# Designing a nanobody against ribosome-binding factor A

Our target was ribosome-binding factor A from Tissierellia bacterium.

Target sequence: MSDKRIRRIAEEIKKTVSSLILKDLKDPRIDQMASITHVEVSRDYSIAKIYVSTFDQDLMEGTVDGLNSAKGFIKRELSKDLKLRIMPDLIFLSDDSIAKSFELYDILNKVQKEEK

Starting nanobody, numbered sequentially along the chain: QVQLVETGGGLVQAGGSLRLSCAASGRTFSIDYVAWFRQAPGTEREFVALINLGGNAKYADSVKGRFVISRDNDKNMAYLQMNSLKSEDTAIYYCGAVVGRSGYGYDDSRGYDYWGQGTQVTVSS

Predicted complex (target, then binder):
């Protein structure tokens, strides 16, 4: 099974979910400006882990919960673009890894620049 | 550290167009959100537009349909295409960036970690 197909499926999920967040998902828990940072599709195509980031960290939990509540609708929308025999189960997860890396870097820079 | 530099401002007649650019430099950060704000004399800094990492955008009501925000992540650039300019669009335009989290809304200037020096846009009749 080619890595190219997994990558294509992951990109299509990312594209479709990003569009749905902006235009079609009206759950007030979901931050309309949430970003899909990456998608991991299992080798057997049974699971897709979809990582989410939000501008306001306080909106992260609600956004992830709202997206997981909407996965039935999201799977139906994905099926229009993807020709899979079985649509993977969708799992939405928070992604704060980039924010944590930059937060640590900024703290270290401030400590190094302070006298004493 | 992220440094932001705005270019593309200038004098333009009402109804005209301008394209602003925001160049980001520094270490190889992935900038999650880039926004444009503007400030006219005697006013507070006002939200104009926001774009996230995936290219989704949000606009202030006053510019919706006239302005288009975009970004080129490979070049660390963001752009603001301003069409059908009006005299009330006259302001200093600032790009702002967030690398990570904030305790403020996207339309609150306090939520942004990095700012450029601004570029003047003047719309004359």
């Amino acid at each position: 099974m080619s890595d190219k197909r997994i990558r294509r499926i992951a990109e299509e999920i990312k594209k479709t979910v990003s569009s749905l967040i902006l235009k079609d998902l009206k759950d007030p828990r979901i931050d309309q400006m949430a970003s899909i940072t990456h998608v991991e599709v299992s080798r057997d195509y049974s699971i897709a882990k979809i990582y989410v980031s939000t501008f306001d960290q306080d909106l992260m939990e609600g956004t992830v919960d709202g997206l997981n509540s909407a996965k039935g609708f999201i799977k139906r929308e994905l099926s229009k673009d993807l020709k899979l025999r079985i649509m993977p189960d969708l799992i939405f997860l928070s992604d704060d890894s980039i924010a944590k890396s930059f937060e640590l870097y900024d703290i270290l820079n401030k400590v190094q620049k302070e006298e004493k | 550290q992220v440094q932001l530099v705005e270019t593309g401002g200038g004098l333009v007649q009402a109804g005209g167009s301008l394209r602003l650019s925001c160049a980001a430099s520094g270490r190889t950060f992935s900038i999650d959100y880039v926004a444009w704000f503007r400030q006219a004399p005697g006013t507070e800094r006002e939200f104009v537009a926001l774009i996230n990492l995936g290219g989704n955008a949000k606009y202030a009501d006053s510019v919706k349909g006239r302005f288009v925000i975009s970004r080129d992540n490979d070049k660390n650039m963001a752009y603001l295409q301003m069409n059908s300019l009006k005299s009330e669009d006259t302001a200093i335009y600032y790009c702002g960036a967030v690398v990570g989290r904030s305790g403020y809304g996207y339309d609150d200037s306090r939520g942004y970690d990095y700012w450029g020096q601004g570029t003047q846009v003047t719309v004359s009749s």

Every structure and binding effect you will meet here was computed, and none was measured.

## Trial 1: Y33H + L53N + G100L + G105I

The binder's Tyr33, in CDR1, lay against target Met33, Thr54 and Phe55, hydrogen-bonding to the backbone there. Its Leu53, Gly100 and Gly105 only grazed the target.

With these swaps introduced, predicted affinity fell. No reliable pose emerged, so we could not tell which was responsible.

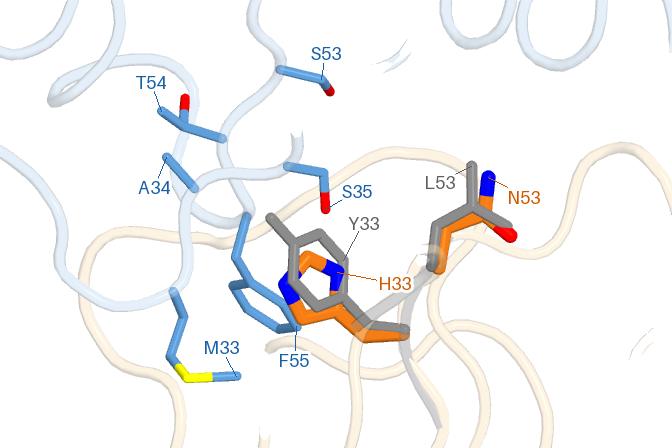
Y33H and L53N laid onto the earlier pose near target Met33, Ser35 and Phe55, with old side chains gray, new ones orange and target residues blue. Each close-up shows one of several predicted models, with close polar atoms joined by dashes; a bond that most other predictions lack is treated as absent in the text.

## Trial 2: Y104R

The binder's Tyr104, in CDR3, just brushed target Phe55 and Asp56.

The swap was predicted to be favorable, and this variant became the current lead. Arginine hardly touched those residues either, though its charge may have suited the nearby aspartate. Elsewhere, binder Arg27 gained packing against target Phe102, and binder Tyr33 a hydrogen bond to the target's Ser53 backbone.

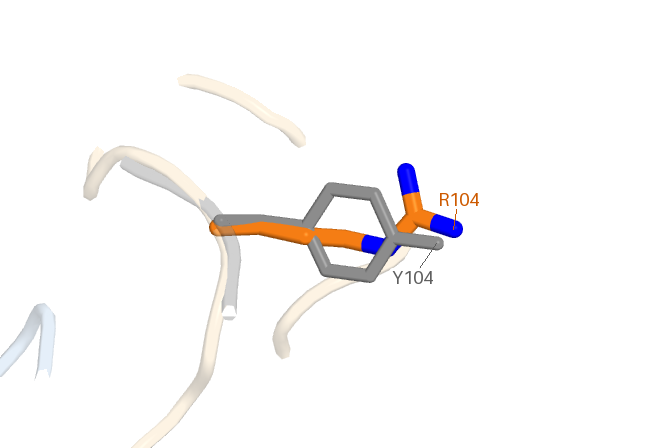
Y104R, with no target residue close enough to be drawn.

## Trial 3: R27I + R101Y

In the binder, Arg27 of CDR1 rested on target Phe102 and Tyr105, and Arg101 of CDR3 on target Gln57 and Met60.

This variant was modelled as a much weaker binder than the current lead, with no dependable pose. Losing either long, charged side chain could have been the cause.

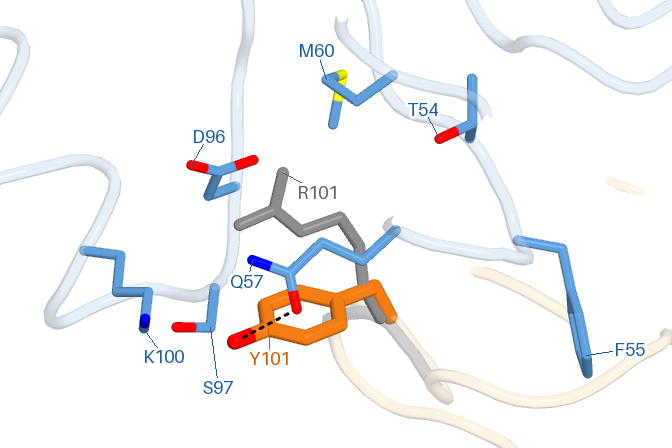
R101Y near target Phe55, Gln57, Met60 and Asp96.

## Trial 4: R27K + Y33D + L50S + G103L

Besides Arg27 and Tyr33, this trial changed the binder's Leu50, which lay against target Met33, and its Gly103, which skimmed target Asp56 and Gln57.

Predicted affinity dropped sharply, and the pose was uncertain. Trading a ring and a leucine for small polar groups may have uncovered the target's hydrophobic Phe55 and Met33.

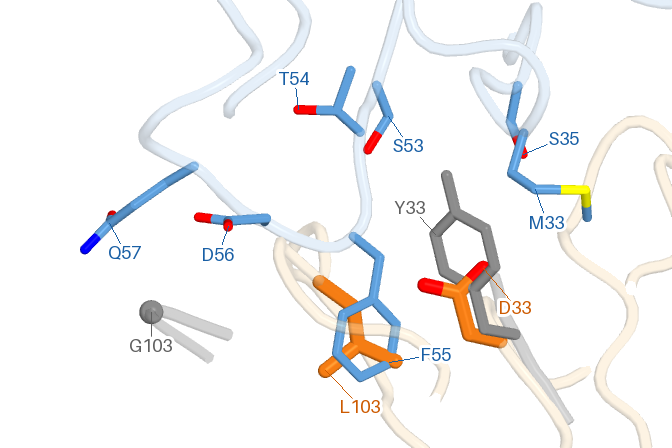
Y33D and G103L laid onto the earlier pose near target Met33, Phe55 and Asp56.

## Trial 5: R101E + S102D

Next to Arg101, the binder's Ser102 pressed against target Phe55, and the two shared a backbone hydrogen bond.

The pair was computed to be strongly unfavorable, leaving no trustworthy pose. Negative charges plausibly fitted poorly near the target's Asp56 and Asp96.

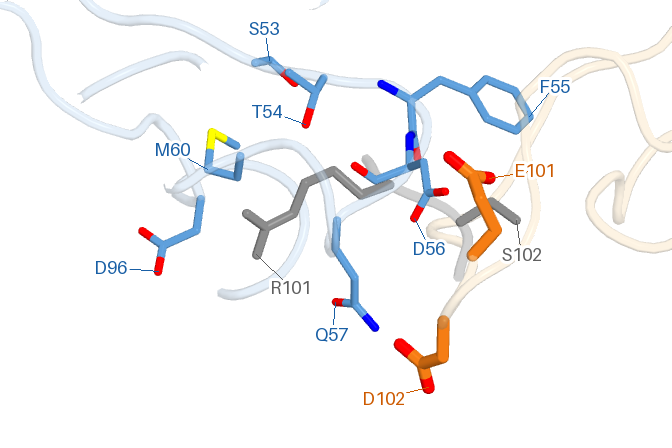
R101E and S102D laid onto the earlier pose near target Phe55, Asp56, Gln57 and Asp96.

## Trial 6: L53M + R104D

The binder's Leu53, in CDR2, now leaned on target Thr37, while its Arg104 grazed target Phe55 and Asp56.

The variant behaved as a badly compromised binder in the prediction, without a settled pose. Repulsion from target Asp56 would fit the earlier gain with arginine, but we cannot clear the methionine.

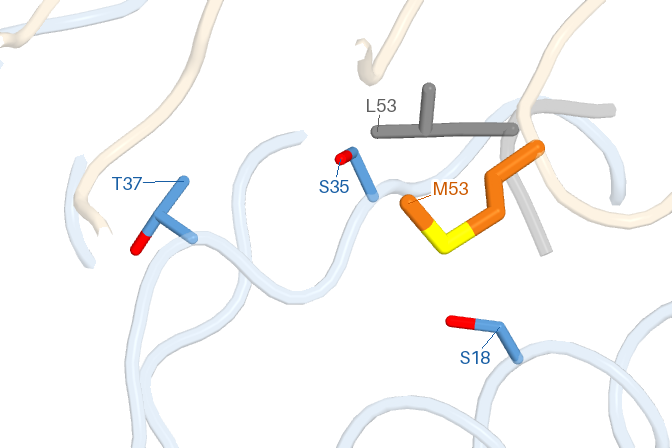
L53M near target Ser18, Ser35 and Thr37.

## Trial 7: R27Y + G111Y

Binder Arg27 sat against target Phe102 and Tyr105, and binder Gly111, in CDR3, was at the fringe of target Phe55.

With both tyrosines introduced, predicted affinity fell steeply and no credible pose remained. Perhaps the arginine was missed, or a ring could not fit where glycine had been.

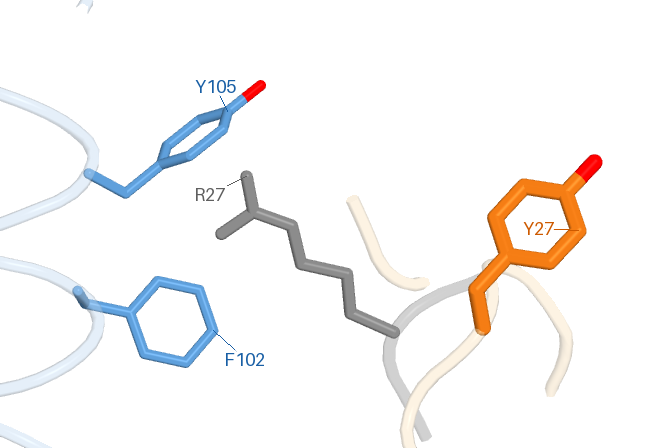
R27Y laid onto the earlier pose beside target Phe102 and Tyr105.

## Trial 8: Y33F

The binder's Tyr33 covered target Thr54 and Phe55 and hydrogen-bonded to the backbone of target Met33, Ser53 and Phe55.

Removing just its hydroxyl was predicted to be unfavorable. Phenylalanine kept the packing but lost the hydrogen bonds, which probably explains the cost. Binder Arg27 also slipped off target Tyr105.

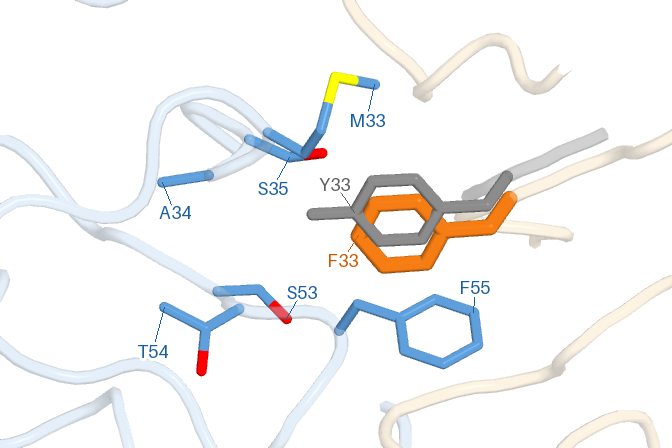
Y33F among target Met33, Ser53, Thr54 and Phe55.

## Trial 9: N52D + S102H

The binder's Asn52, in CDR2, touched target Met33 and hydrogen-bonded to the backbone of that residue and Ala34. Binder Ser102 lay against target Phe55.

This variant was modelled as a far poorer binder, with an unresolved pose. Aspartate lacks asparagine's hydrogen-bond donor, and histidine may have crowded Phe55. Either could have mattered.

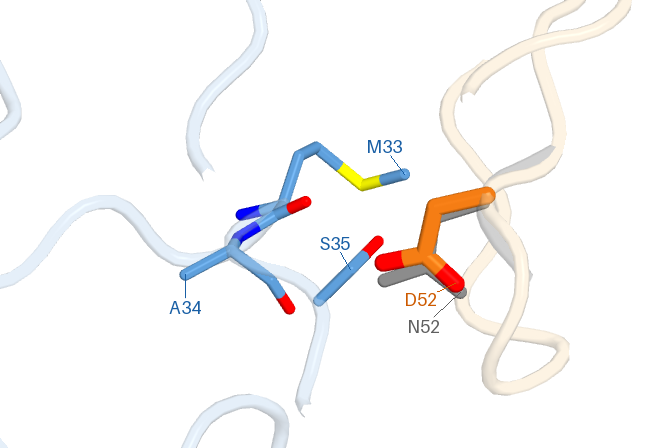
N52D laid onto the earlier pose near target Met33, Ala34 and Ser35.

## Trial 10: Y33F + G54N

Here the removal of the binder's Tyr33 hydroxyl came with a swap at its Gly54, a CDR2 residue with no steady target contact.

Predicted affinity rose greatly, and this became the current lead. Binder Asn54 nestled against target Ser18 and Ile36 and hydrogen-bonded to the Ile36 backbone. Phe33 again only packed, and binder Arg27 left target Phe102. Since Y33F alone had hurt, the new asparagine most likely drove the gain.

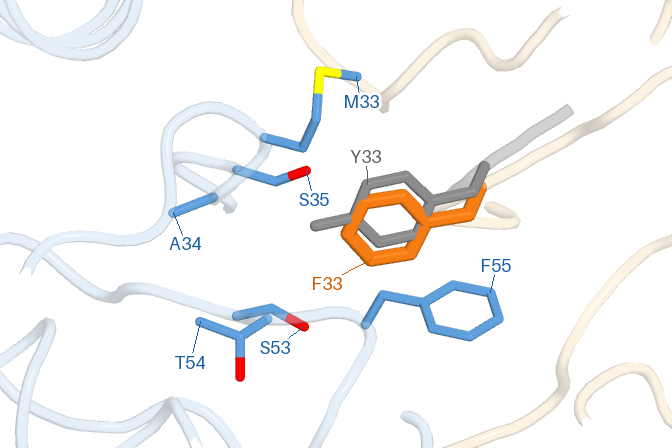
Y33F with target Met33, Ser35, Thr54 and Phe55.

## Trial 11: L53Y + A57I

Both positions lay in the binder's CDR2, where Leu53 met target Thr37 and Ala57 brushed target Met33.

The combination was computed to be strongly unfavorable. Yet binder Tyr53 kept the Thr37 contact and added a hydrogen bond from its backbone to target Ser35. Ile57 still only brushed target Met33, which binder Asn56 now reached. These contacts did not explain the loss.

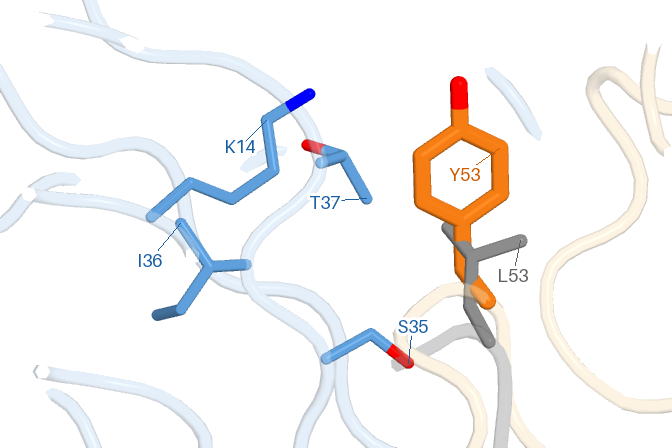
L53Y near target Lys14, Ser35, Ile36 and Thr37.

## Trial 12: L53F + R101W

Binder Leu53 rested on target Thr37. By now, binder Arg101 packed against and hydrogen-bonded to target Gln57, and formed a salt bridge with target Glu103.

The variant was predicted to be a severely weakened binder, and its pose was unreliable. Tryptophan could not have kept the salt bridge, though another ring at position 53 may also have hurt.

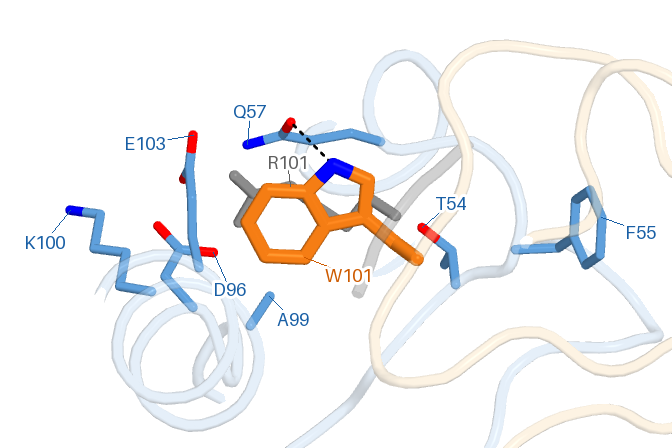
R101W near target Gln57, Asp96 and Glu103.

## Trial 13: F29L + G100V + R101E + Y112G

In the binder, Phe29 lay on target Phe102, Gly100 skimmed target Ile98 and Ala99, Arg101 paired with target Glu103, and Tyr112 flanked target Phe55.

With these swaps, computed affinity plunged, and no convincing pose emerged. Reversing the salt-bridge charge and stripping a ring from beside Phe55 were both plausible causes.

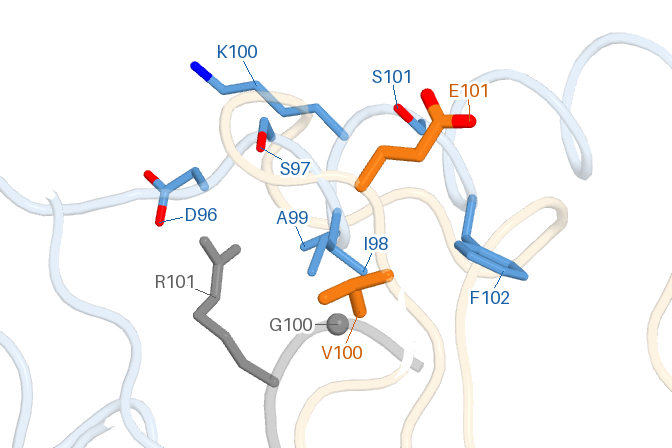
R101E and G100V laid onto the earlier pose near target Asp96, Ile98, Ala99 and Phe102.

## Trial 14: F29S + D32Y + S109E + Y114R

In the binder's CDR1, Phe29 touched target Phe102 and Asp32 hydrogen-bonded to target Ser53. Its Ser109 and Tyr114, in CDR3, had no lasting target contact.

The set was predicted to be favorable and became the current lead. Binder Tyr32 spread across target Thr37, Ser53 and Ile98, hydrogen-bonding to Asp95 and, through its own backbone, to Ser35. The other new residues made no steady contact. That points toward the tyrosine, although this trial did not isolate it.

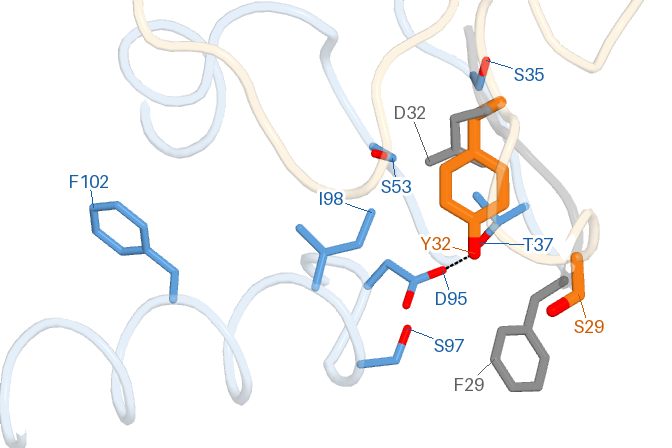
D32Y and F29S with target Thr37, Ser53, Asp95, Ile98 and Phe102.

## Trial 15: N52V

The binder's Asn52 was still hydrogen-bonded to the backbone of target Met33 and Ala34, and it packed against Met33 and Ser35.

This variant was modelled as a much worse binder, with no dependable pose. Valine's side chain cannot hydrogen-bond, so this single swap suggested that the amide was an important anchor.

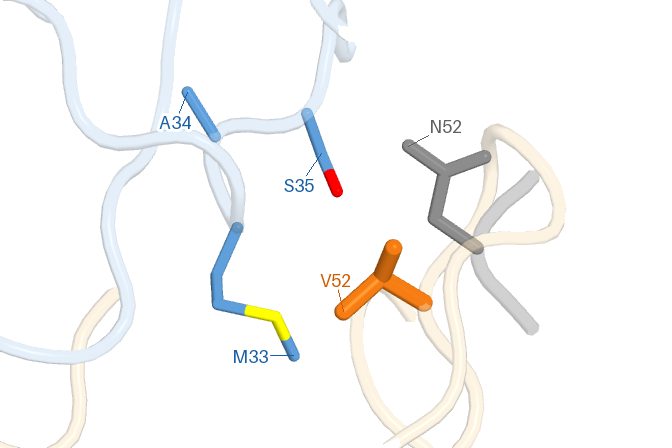
N52V beside target Met33, Ala34 and Ser35.

## Trial 16: Y32D + N54D

Binder Tyr32 spanned target Thr37, Ser53, Asp95 and Ile98, while binder Asn54 sat against target Ser18 and Ile36.

With both aspartates introduced, predicted affinity fell heavily. Asp32 bonded to target Ser53 and touched Ile98, but lost Ser35, Thr37 and Asp95. Asp54 kept the hydrogen bond to the Ile36 backbone and added one to Ser18. Farther away, binder Lys58, Arg101 and Ser102 lost hydrogen bonds to target Gln32, Asp95 and Phe55, respectively. The interface seemed to loosen broadly, and we could not apportion the blame.

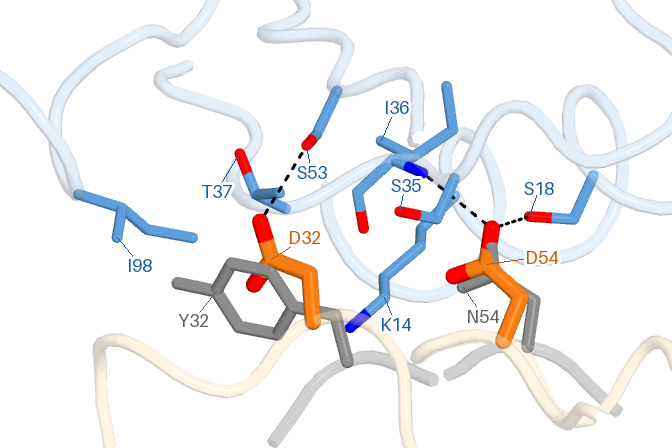
N54D and Y32D with target Ser18, Ile36, Thr37, Ser53 and Ile98.

## What this target wants

The best design came from trial 14 and carried F29S + D32Y + Y33F + G54N + Y104R + S109E + Y114R. It was predicted to bind far better than the start, with a confidently modelled interface.

Final sequence: QVQLVETGGGLVQAGGSLRLSCAASGRTSSIYFVAWFRQAPGTEREFVALINLNGNAKYADSVKGRFVISRDNDKNMAYLQMNSLKSEDTAIYYCGAVVGRSGRGYDDERGYDRWGQGTQVTVSS

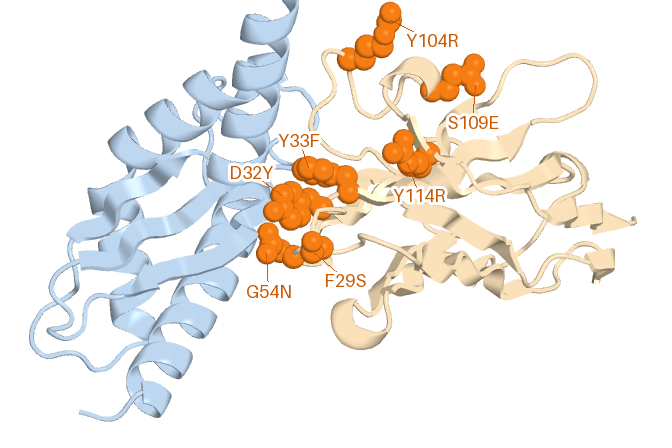
The final complex, with the target pale blue, the binder pale orange and side chains that differ from the start as orange spheres.

So what did the predictions favor? They favored hydrophobic cover for two target residues. Phe55 was surrounded by the binder's Phe33, Val98, Ser102, Tyr106 and Tyr112, and Met33 by its Leu50, Asn52 and Lys58. They also favored neutral amides in CDR2, with binder Asn52 and Asn54 bonding to the target backbone at Met33, Ala34 and Ile36. A tyrosine at binder position 32, reaching target Asp95, and arginines at 101 and 104 completed the preferred pattern.

The clearest thing to avoid was losing the amide at binder position 52. Variants that placed acids at 33, 52, 54, 101, 102 or 104, put rings at 53, or replaced Arg27 or Arg101 were also predicted to bind much worse. Those swaps always came in combinations, so treat each as a caution and test it separately.